# Design review: a nanobody against a RelE/ParE family toxin

The target is a type II toxin-antitoxin system RelE/ParE family toxin from Selenomonas.

Target sequence: MDIVYKNKNVESVCVDYRVAKRRYNSKIAEKLFAALELIRNAESIKDVALYPPFHFHALKGDWNGFFAIDLGRRLGYRLIVRPKRGGNYVTAAEVFSASAVEIIVIQIEEVSNHYE

Starting nanobody, numbered sequentially along the chain: QVQLQESGGGLVQAGGSLRLSCAASRSLDSIDIMNWYRQPPGMQRELVATIFSSGLIFYADSVKGRFTISRDRARNTVYLQMNSLKPEDTGVYYCNAIEIDEDEPEVLDYWGQGTQVTVSS

A model of the two together, with the target as the first chain:
Amino acid sequence: MDIVYKNKNVESVCVDYRVAKRRYNSKIAEKLFAALELIRNAESIKDVALYPPFHFHALKGDWNGFFAIDLGRRLGYRLIVRPKRGGNYVTAAEVFSASAVEIIVIQIEEVSNHYE
Amino acid sequence: QVQLQESGGGLVQAGGSLRLSCAASRSLDSIDIMNWYRQPPGMQRELVATIFSSGLIFYADSVKGRFTISRDRARNTVYLQMNSLKPEDTGVYYCNAIEIDEDEPEVLDYWGQGTQVTVSS
């Protein structure tokens, strides 16, 4: 997939392992970079959504169109993402349907320990 | 629906090799992901290897370089070649298939019954 970033701060954490390690720790940085490697090699959001270790799921309410990827259950960190199609954010129904193969861009929003 | 049948498990000495097979009742091209899991004695089931319909492959760190997942589309079969086996590889190995339902926005999840692998020291 094509990865885009919400802002420069998010980008710096996602492209430089030393920044991620300093910001969080080596365990979180390893999980983050492993998740990003899968996402880069995925053909579409379908691969990301179905990969069991991610526990990929839609967020609710005001977070509609946001999704979470588990970065380590006991670590309490998640990667918050927004899949996109044609420059538009997509719904959970689109992600978990045959249309998932058309969703080839993903925006990284944050690495967070607050969204469960 | 997809039915999955594992075979190829057994008793092997440490350093040995086994090849597991998972026969699917339907074309592998229609299944989005095939996984191998294992359940060590007294432990939770853990992911070992993943093959996507695209051919993209991922391994658990504990088996990288020793295990190889592959498929034979003509036989609707996924394999797990296990080399340099260790006692900690002992467990029940399960085949798992996942697909998105074509008619409903939902994920479908299928499991085989498992095959025992025992690695003696």

All structures and binding effects described here come from computation, not from measurement.

## 1. Position 32

Substituting D to F at position 32, in CDR1, makes predicted affinity fall sharply. In the starting design, D32 rests against target K46 and L50 and forms a salt bridge with the lysine. The mutant has no reliable binding pose. Phenylalanine removes the charge and adds bulk, and either could be responsible.

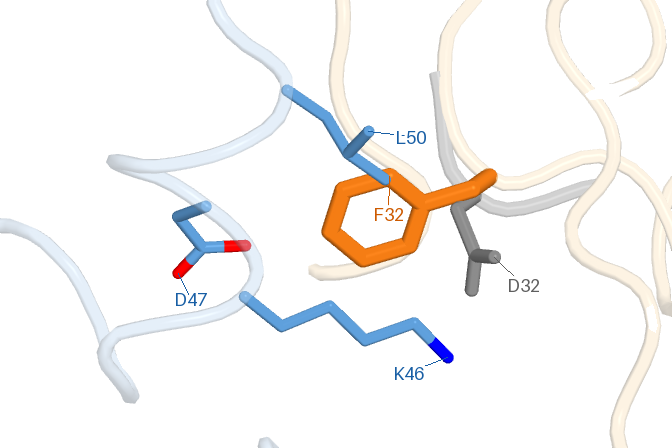
D to F at position 32, with the old side chain in gray, the new one in orange, and target K46, D47 and L50 in blue. Dashes in these pictures mark polar contacts in a single prediction; some don't hold up in repeat predictions, and the text doesn't count them.

## 2. Position 100

With I to R at position 100, in CDR3, the ranking is essentially unchanged, and the starting design remains the current lead. I100 touches target K46, L50, F96 and S97, whereas arginine keeps only L50 and F96. Binder I98 also loses target L50, and binder V107 loses target F96. Arginine's long aliphatic stem may partly stand in for isoleucine.

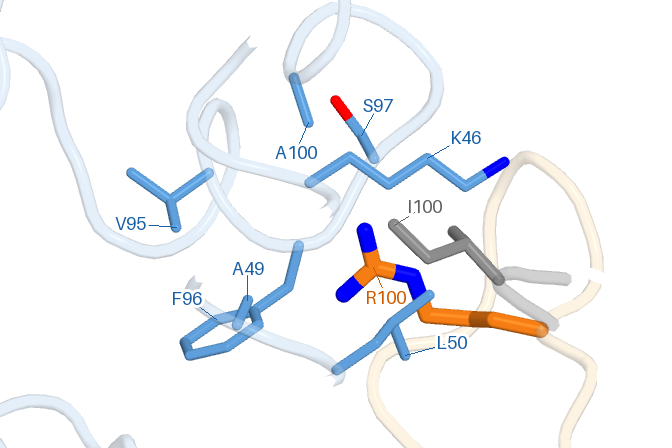
I to R at position 100, near target K46, L50, F96 and S97.

## 3. Position 54

The mutant carrying S to Y at position 54, in CDR2, ranks far worse. The small serine sits against target E43, and with tyrosine the nanobody cannot be placed with confidence. There may be too little room here for a ring.

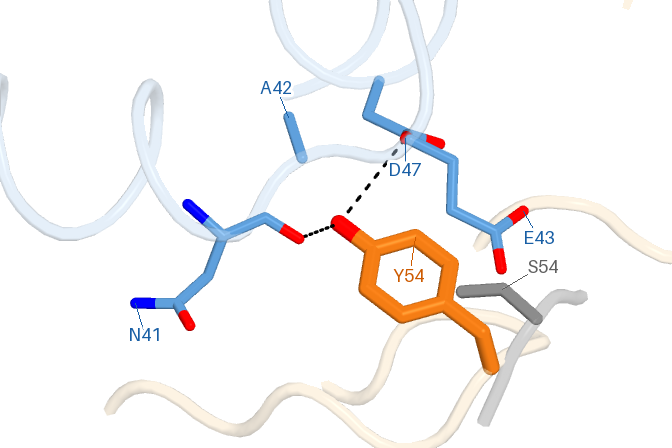
S to Y at position 54, with target N41, A42, E43 and D47.

## 4. Position 54

Changing S to D at position 54 brings a large fall in predicted affinity, and no dependable pose emerges. Aspartate puts a negative charge where serine meets target E43, with target D47 nearby, so repulsion is a likely cause.

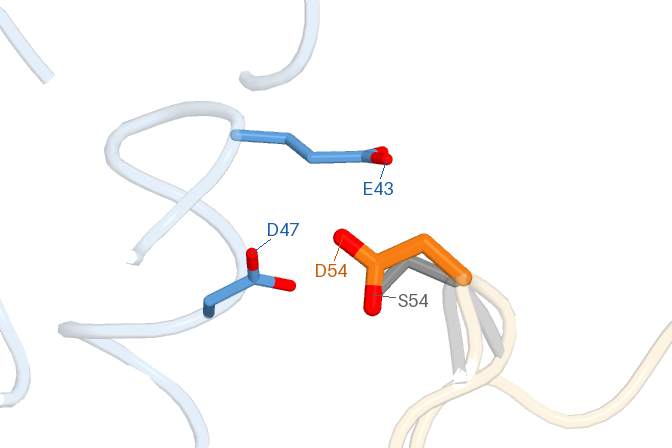
S to D at position 54, overlaid on the current lead's pose beside target E43 and D47.

## 5. Position 52

After F to W at position 52, in CDR2, the design ranks far worse. F52 lies against target D47 and Y51, while the mutant's placement is uncertain. Aromatic character alone seems insufficient, perhaps because the larger indole fits poorly.

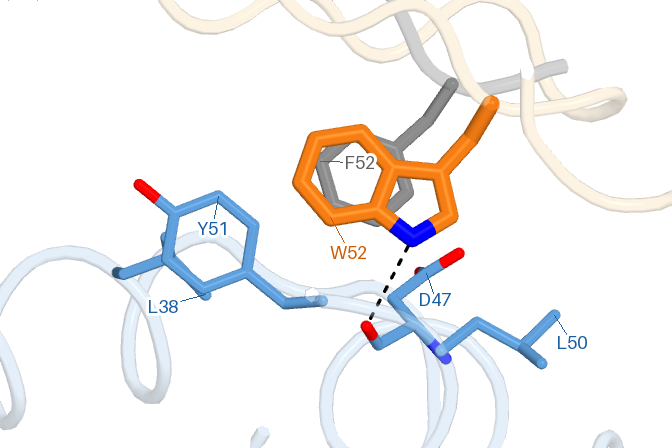
F to W at position 52, with target L38, D47, L50 and Y51.

## 6. Positions 100, 106 and 107

This CDR3 mutant combines I to V at position 100, E to N at position 106 and V to W at position 107. Predicted affinity falls. The shorter V100 keeps target K46, L50 and S97 but loses F96. N106 makes a backbone-to-backbone hydrogen bond with target F96, which E106 only grazes, and W107 retains valine's contacts with target L50 and F96. Binder I98 loses target L50. The lost nonpolar packing may outweigh the new bond, but no single substitution can be blamed.

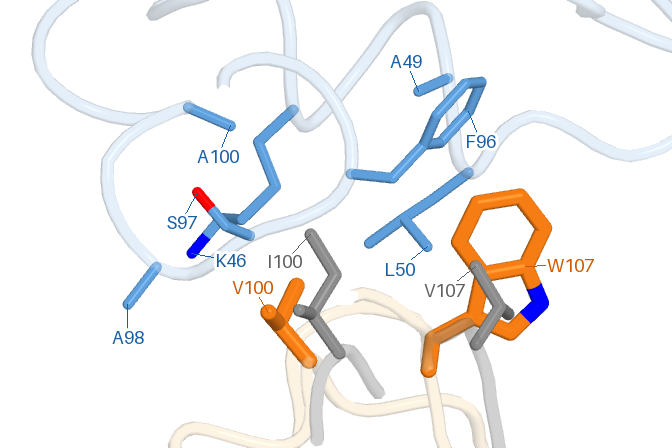
I to V at position 100 and V to W at position 107, near target K46, L50, F96 and S97.

## 7. Position 56

With L to M at position 56, in CDR2, predicted affinity rises, and this mutant becomes the current lead. Leucine touches target N41; methionine keeps that contact and also reaches target D47. Its longer, unbranched side chain probably follows this polar surface more easily, without bringing a charge to it.

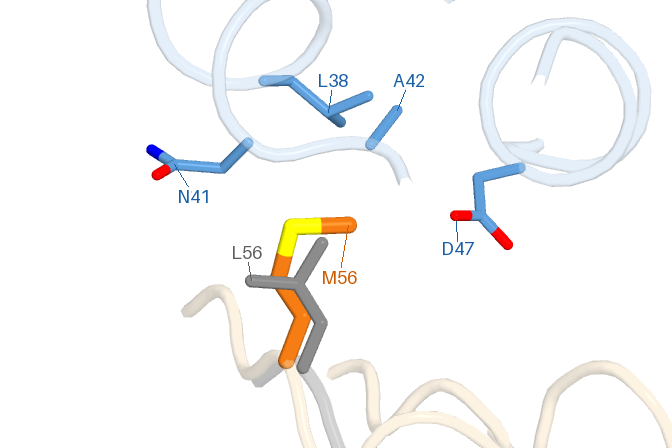
L to M at position 56, with target L38, N41, A42 and D47.

## 8. Positions 35, 52 and 106

Together, N to S at position 35 in CDR1, F to W at position 52 in CDR2 and E to D at position 106 in CDR3 rank far worse. In the current lead, N35 brushes target P52, F52 meets target D47 and Y51, and the E106 backbone bonds to that of target F96. The mutant has no trustworthy pose. W52 is very damaging alone in mutant 5 and could suffice here, leaving the other substitutions unresolved.

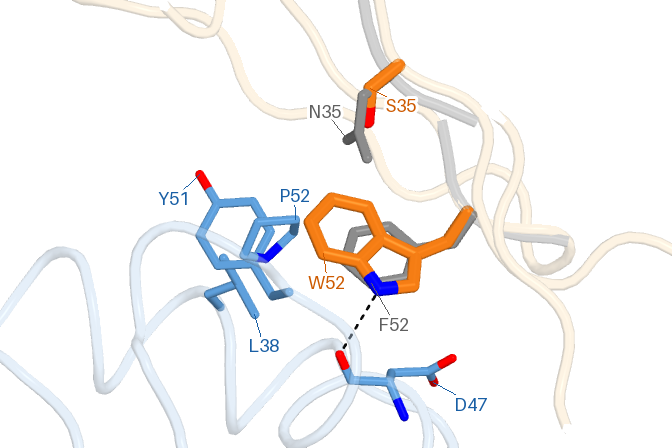
F to W at position 52 and N to S at position 35, with target L38, D47, Y51 and P52.

## 9. Positions 33, 58 and 107

The substitutions are I to D at position 33 in CDR1, F to R at position 58 in CDR2 and V to G at position 107 in CDR3. Predicted affinity falls steeply. Beforehand, I33 covers target L50, F58 covers target L38 and Y51, and V107 covers target L50 and F96. Afterwards, the complex cannot be modelled reliably. Stripping hydrophobic cover from all three loops is a plausible cause, though the individual costs are unknown.

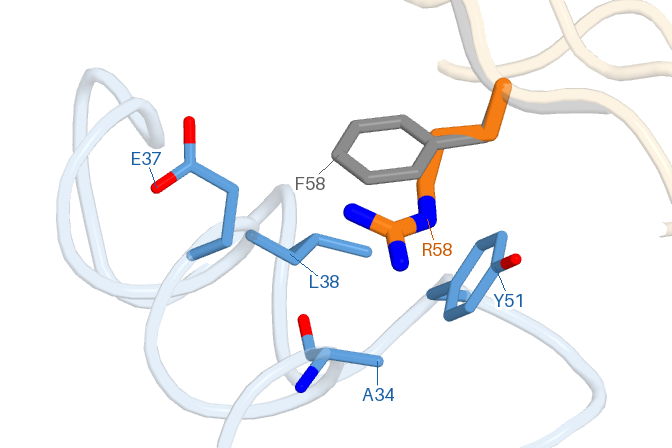
F to R at position 58, overlaid on the current lead's pose beside target A34, E37, L38 and Y51.

## 10. Position 105

The CDR3 substitution P to I at position 105 ranks far worse. Proline touches target A93, and isoleucine adds target F96. Elsewhere, binder Q44 gains a hydrogen bond to target R73 and binder E102 meets target A98, while binder I100 loses target S97 and binder E106 loses its backbone bond to target F96. These scattered changes suggest a shift in how the nanobody sits, but do not explain so large a penalty.

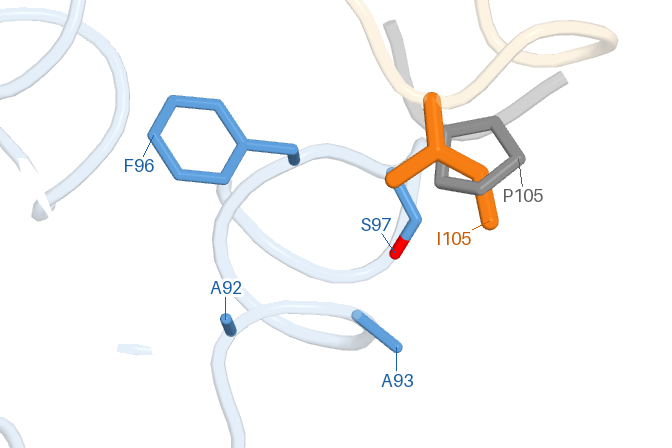
P to I at position 105, with target A92, A93, F96 and S97.

## 11. Position 100

Changing I to L at position 100 leaves predicted affinity about level, so the current lead stays. Leucine keeps target K46, L50 and F96 but loses S97, and binder P105 loses target A93. The two isomers appear to serve this hydrophobic patch similarly.

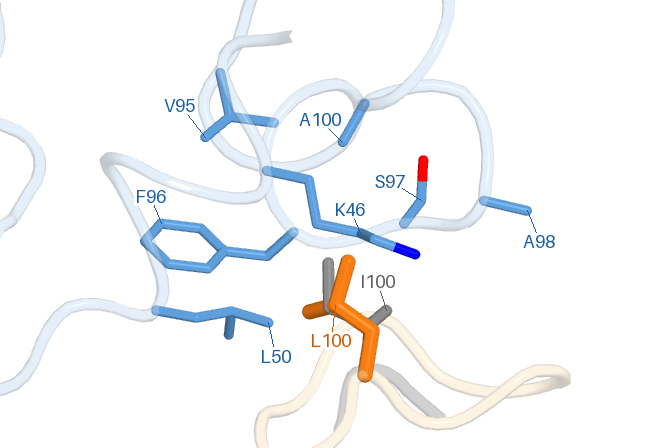
I to L at position 100, near target K46, L50, F96 and S97.

## 12. Position 52

With F to R at position 52, the mutant ranks far worse. Phenylalanine's packing against target D47 and Y51 gives way to an uncertain pose, although arginine could in principle pair with the aspartate. Taken with the tryptophan result, this suggests that the site depends on the phenyl ring's size and shape.

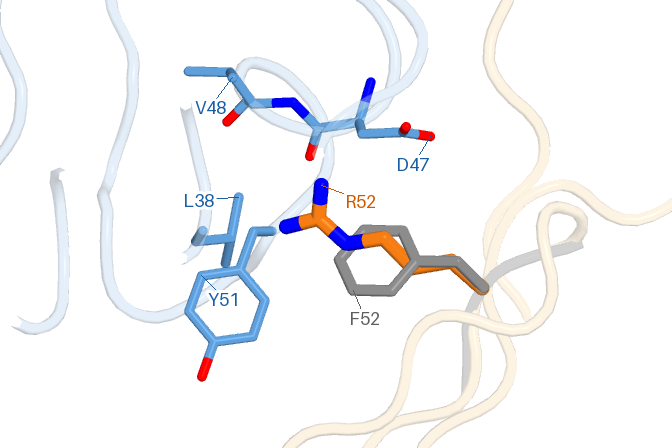
F to R at position 52, overlaid on the current lead's pose beside target L38, D47, V48 and Y51.

## 13. Positions 33, 100 and 102

This mutant combines I to L at position 33 in CDR1 with I to L at position 100 and E to T at position 102 in CDR3. It ranks better and becomes the current lead. L33 still touches target L50, and L100 holds isoleucine's contacts with target K46, L50, F96 and S97. T102 settles against target A98, where glutamate has no consistent partner. Binder P105 loses target A93, and binder E106 loses its backbone bond to target F96. Since L100 alone is neutral, the gain probably involves position 33, position 102 or the combination.

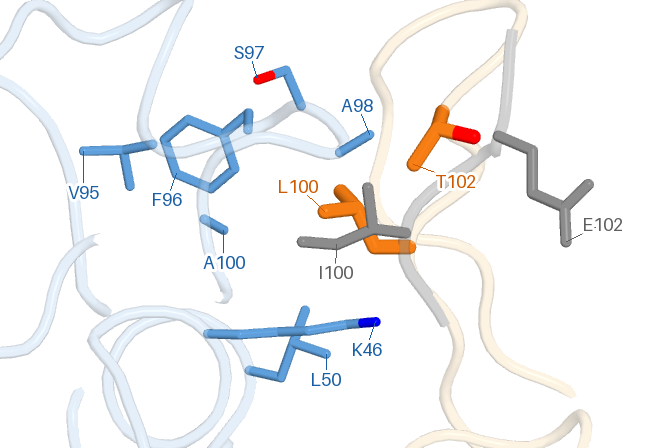
I to L at position 100 and E to T at position 102, near target K46, L50, F96, S97 and A98.

## 14. Position 100

Substituting L to N at position 100 makes predicted affinity fall. Asparagine keeps target L50 but gives up K46, F96 and S97, and binder I98 loses target L50. A short, polar side chain seems unable to span this largely nonpolar patch.

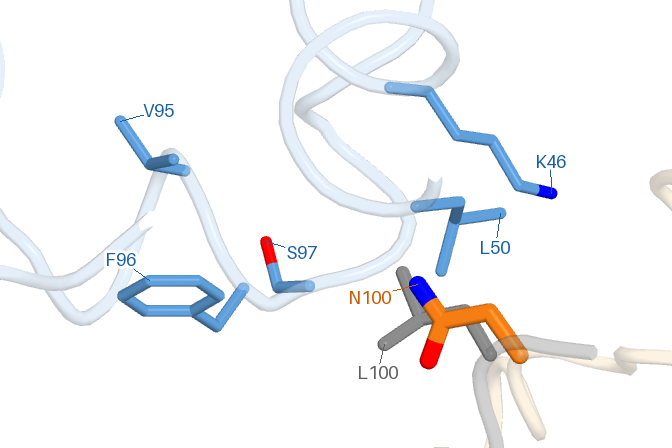
L to N at position 100, near target K46, L50, F96 and S97.

## 15. Position 100

The mutant with L to F at position 100 ranks worse. Phenylalanine retains target L50, F96 and S97 and loses K46. Arginine loses that same contact without penalty in mutant 2, so the ring's rigid bulk is the likelier problem.

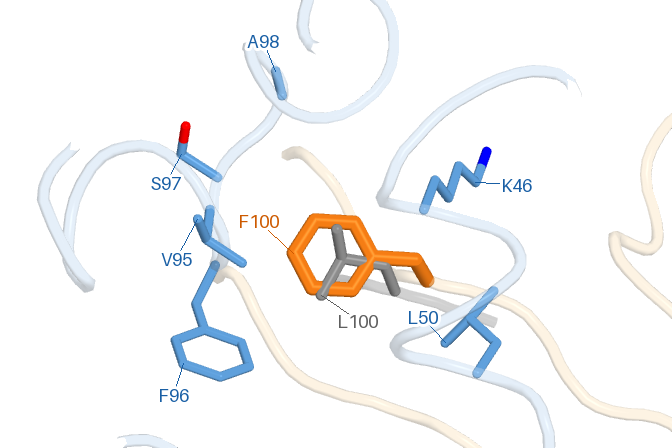
L to F at position 100, near target K46, L50, F96 and S97.

## 16. Position 32

After D to E at position 32, predicted affinity falls sharply. Glutamate preserves both the salt bridge to target K46 and the packing against target K46 and L50. The losses appear in CDR3, where L100 leaves target F96 and S97 and T102 leaves target A98. Accommodating the extra methylene may displace the nanobody enough to loosen that loop.

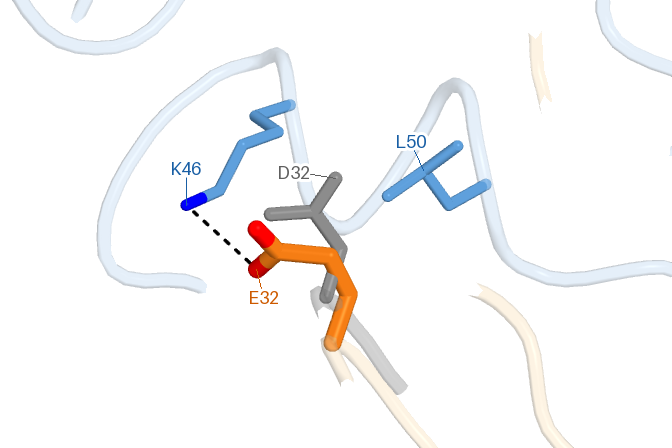
D to E at position 32, with target K46 and L50.

## 17. Position 105

The CDR3 substitution P to G at position 105 ranks better and is carried into the current lead. Both residues only skim target F96. Nearby, contact with target S97 passes from binder L100 to binder T102. Glycine may let the loop relax in a way that proline and isoleucine do not, although the contacts alone do not account for the gain.

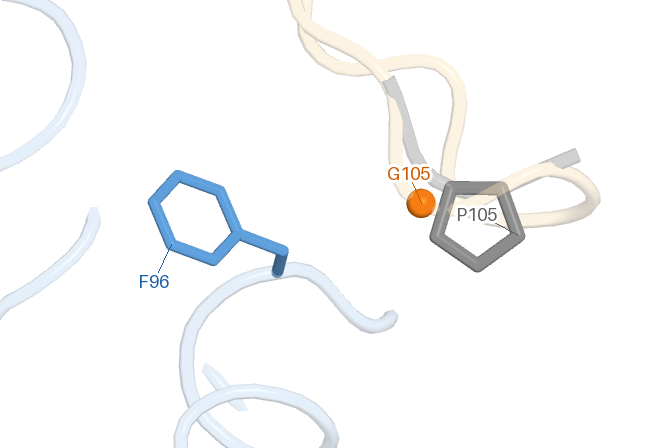
P to G at position 105, beside target F96.

## 18. Positions 56, 98 and 102

Combining M to H at position 56 in CDR2 with I to L at position 98 and T to S at position 102 in CDR3 gives a large fall in predicted affinity. In the current lead, M56 spans target N41, A42 and D47; histidine reaches only N41. L98 keeps target P52 but loses L50, while S102 preserves threonine's contacts with target S97 and A98. Reduced packing at positions 56 and 98 is a reasonable suspect, but none of these substitutions is tested alone.

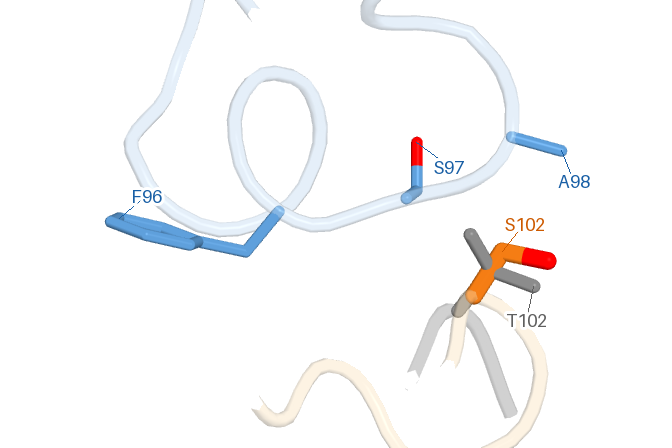
T to S at position 102, with target F96, S97 and A98.

## 19. Position 32

With D to W at position 32, the design ranks far worse. Tryptophan still lies against target K46 and L50 but cannot form the salt bridge. Binder I98, T102 and V107 also lose target L50, S97 and F96, respectively. Alongside the phenylalanine and glutamate results, this suggests that both charge and short length matter.

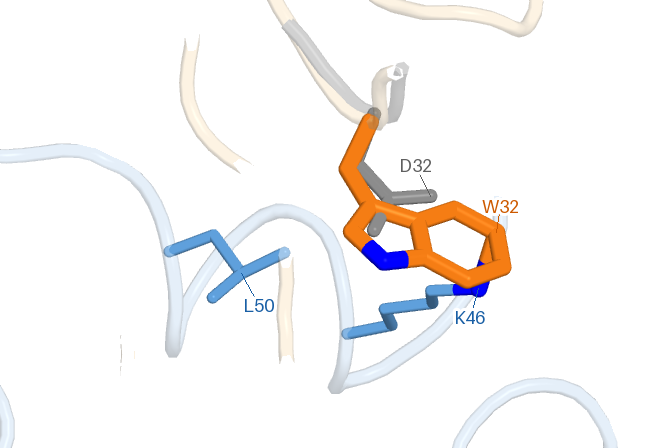
D to W at position 32, with target K46 and L50.

## The resulting design and what the predictions favor

Mutant 17 is the best design overall. It carries I to L at position 33, L to M at position 56, I to L at position 100, E to T at position 102 and P to G at position 105. It ranks far better than the start, and its interface is predicted with confidence.

Final sequence: QVQLQESGGGLVQAGGSLRLSCAASRSLDSIDLMNWYRQPPGMQRELVATIFSSGMIFYADSVKGRFTISRDRARNTVYLQMNSLKPEDTGVYYCNAIELDTDEGEVLDYWGQGTQVTVSS

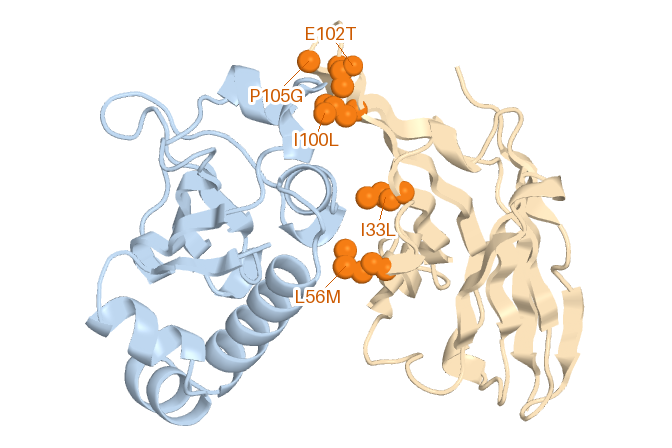
The whole final complex, with the target in pale blue, the binder in pale orange and side chains that differ from the start as orange spheres.

The predictions favor aliphatic cover over target L50, P52 and F96, supplied by binder L33, I98, L100 and V107. Position 100 does about equally well with leucine or isoleucine and tolerates arginine, while asparagine and phenylalanine rank worse. Beside this patch, target K46 is best paired with the short, acidic binder D32.

Target Y51 is met by binder F52, T50 and framework L47, with binder F58 against target L38. Along the target's N41 to D47 stretch, the favored binder residues are phenylalanine at 52, a small neutral serine at 54 and a flexible methionine at 56. In CDR3, glycine is favored at 105. T102 fits against target S97 and A98, though its own contribution is not isolated.

The predictions argue against lengthening or neutralizing binder D32, placing bulk or negative charge at 54, using tryptophan or arginine at 52, and putting isoleucine at 105. They favor close-fitting side chains that preserve the K46 salt bridge and keep target L50, Y51 and F96 covered together.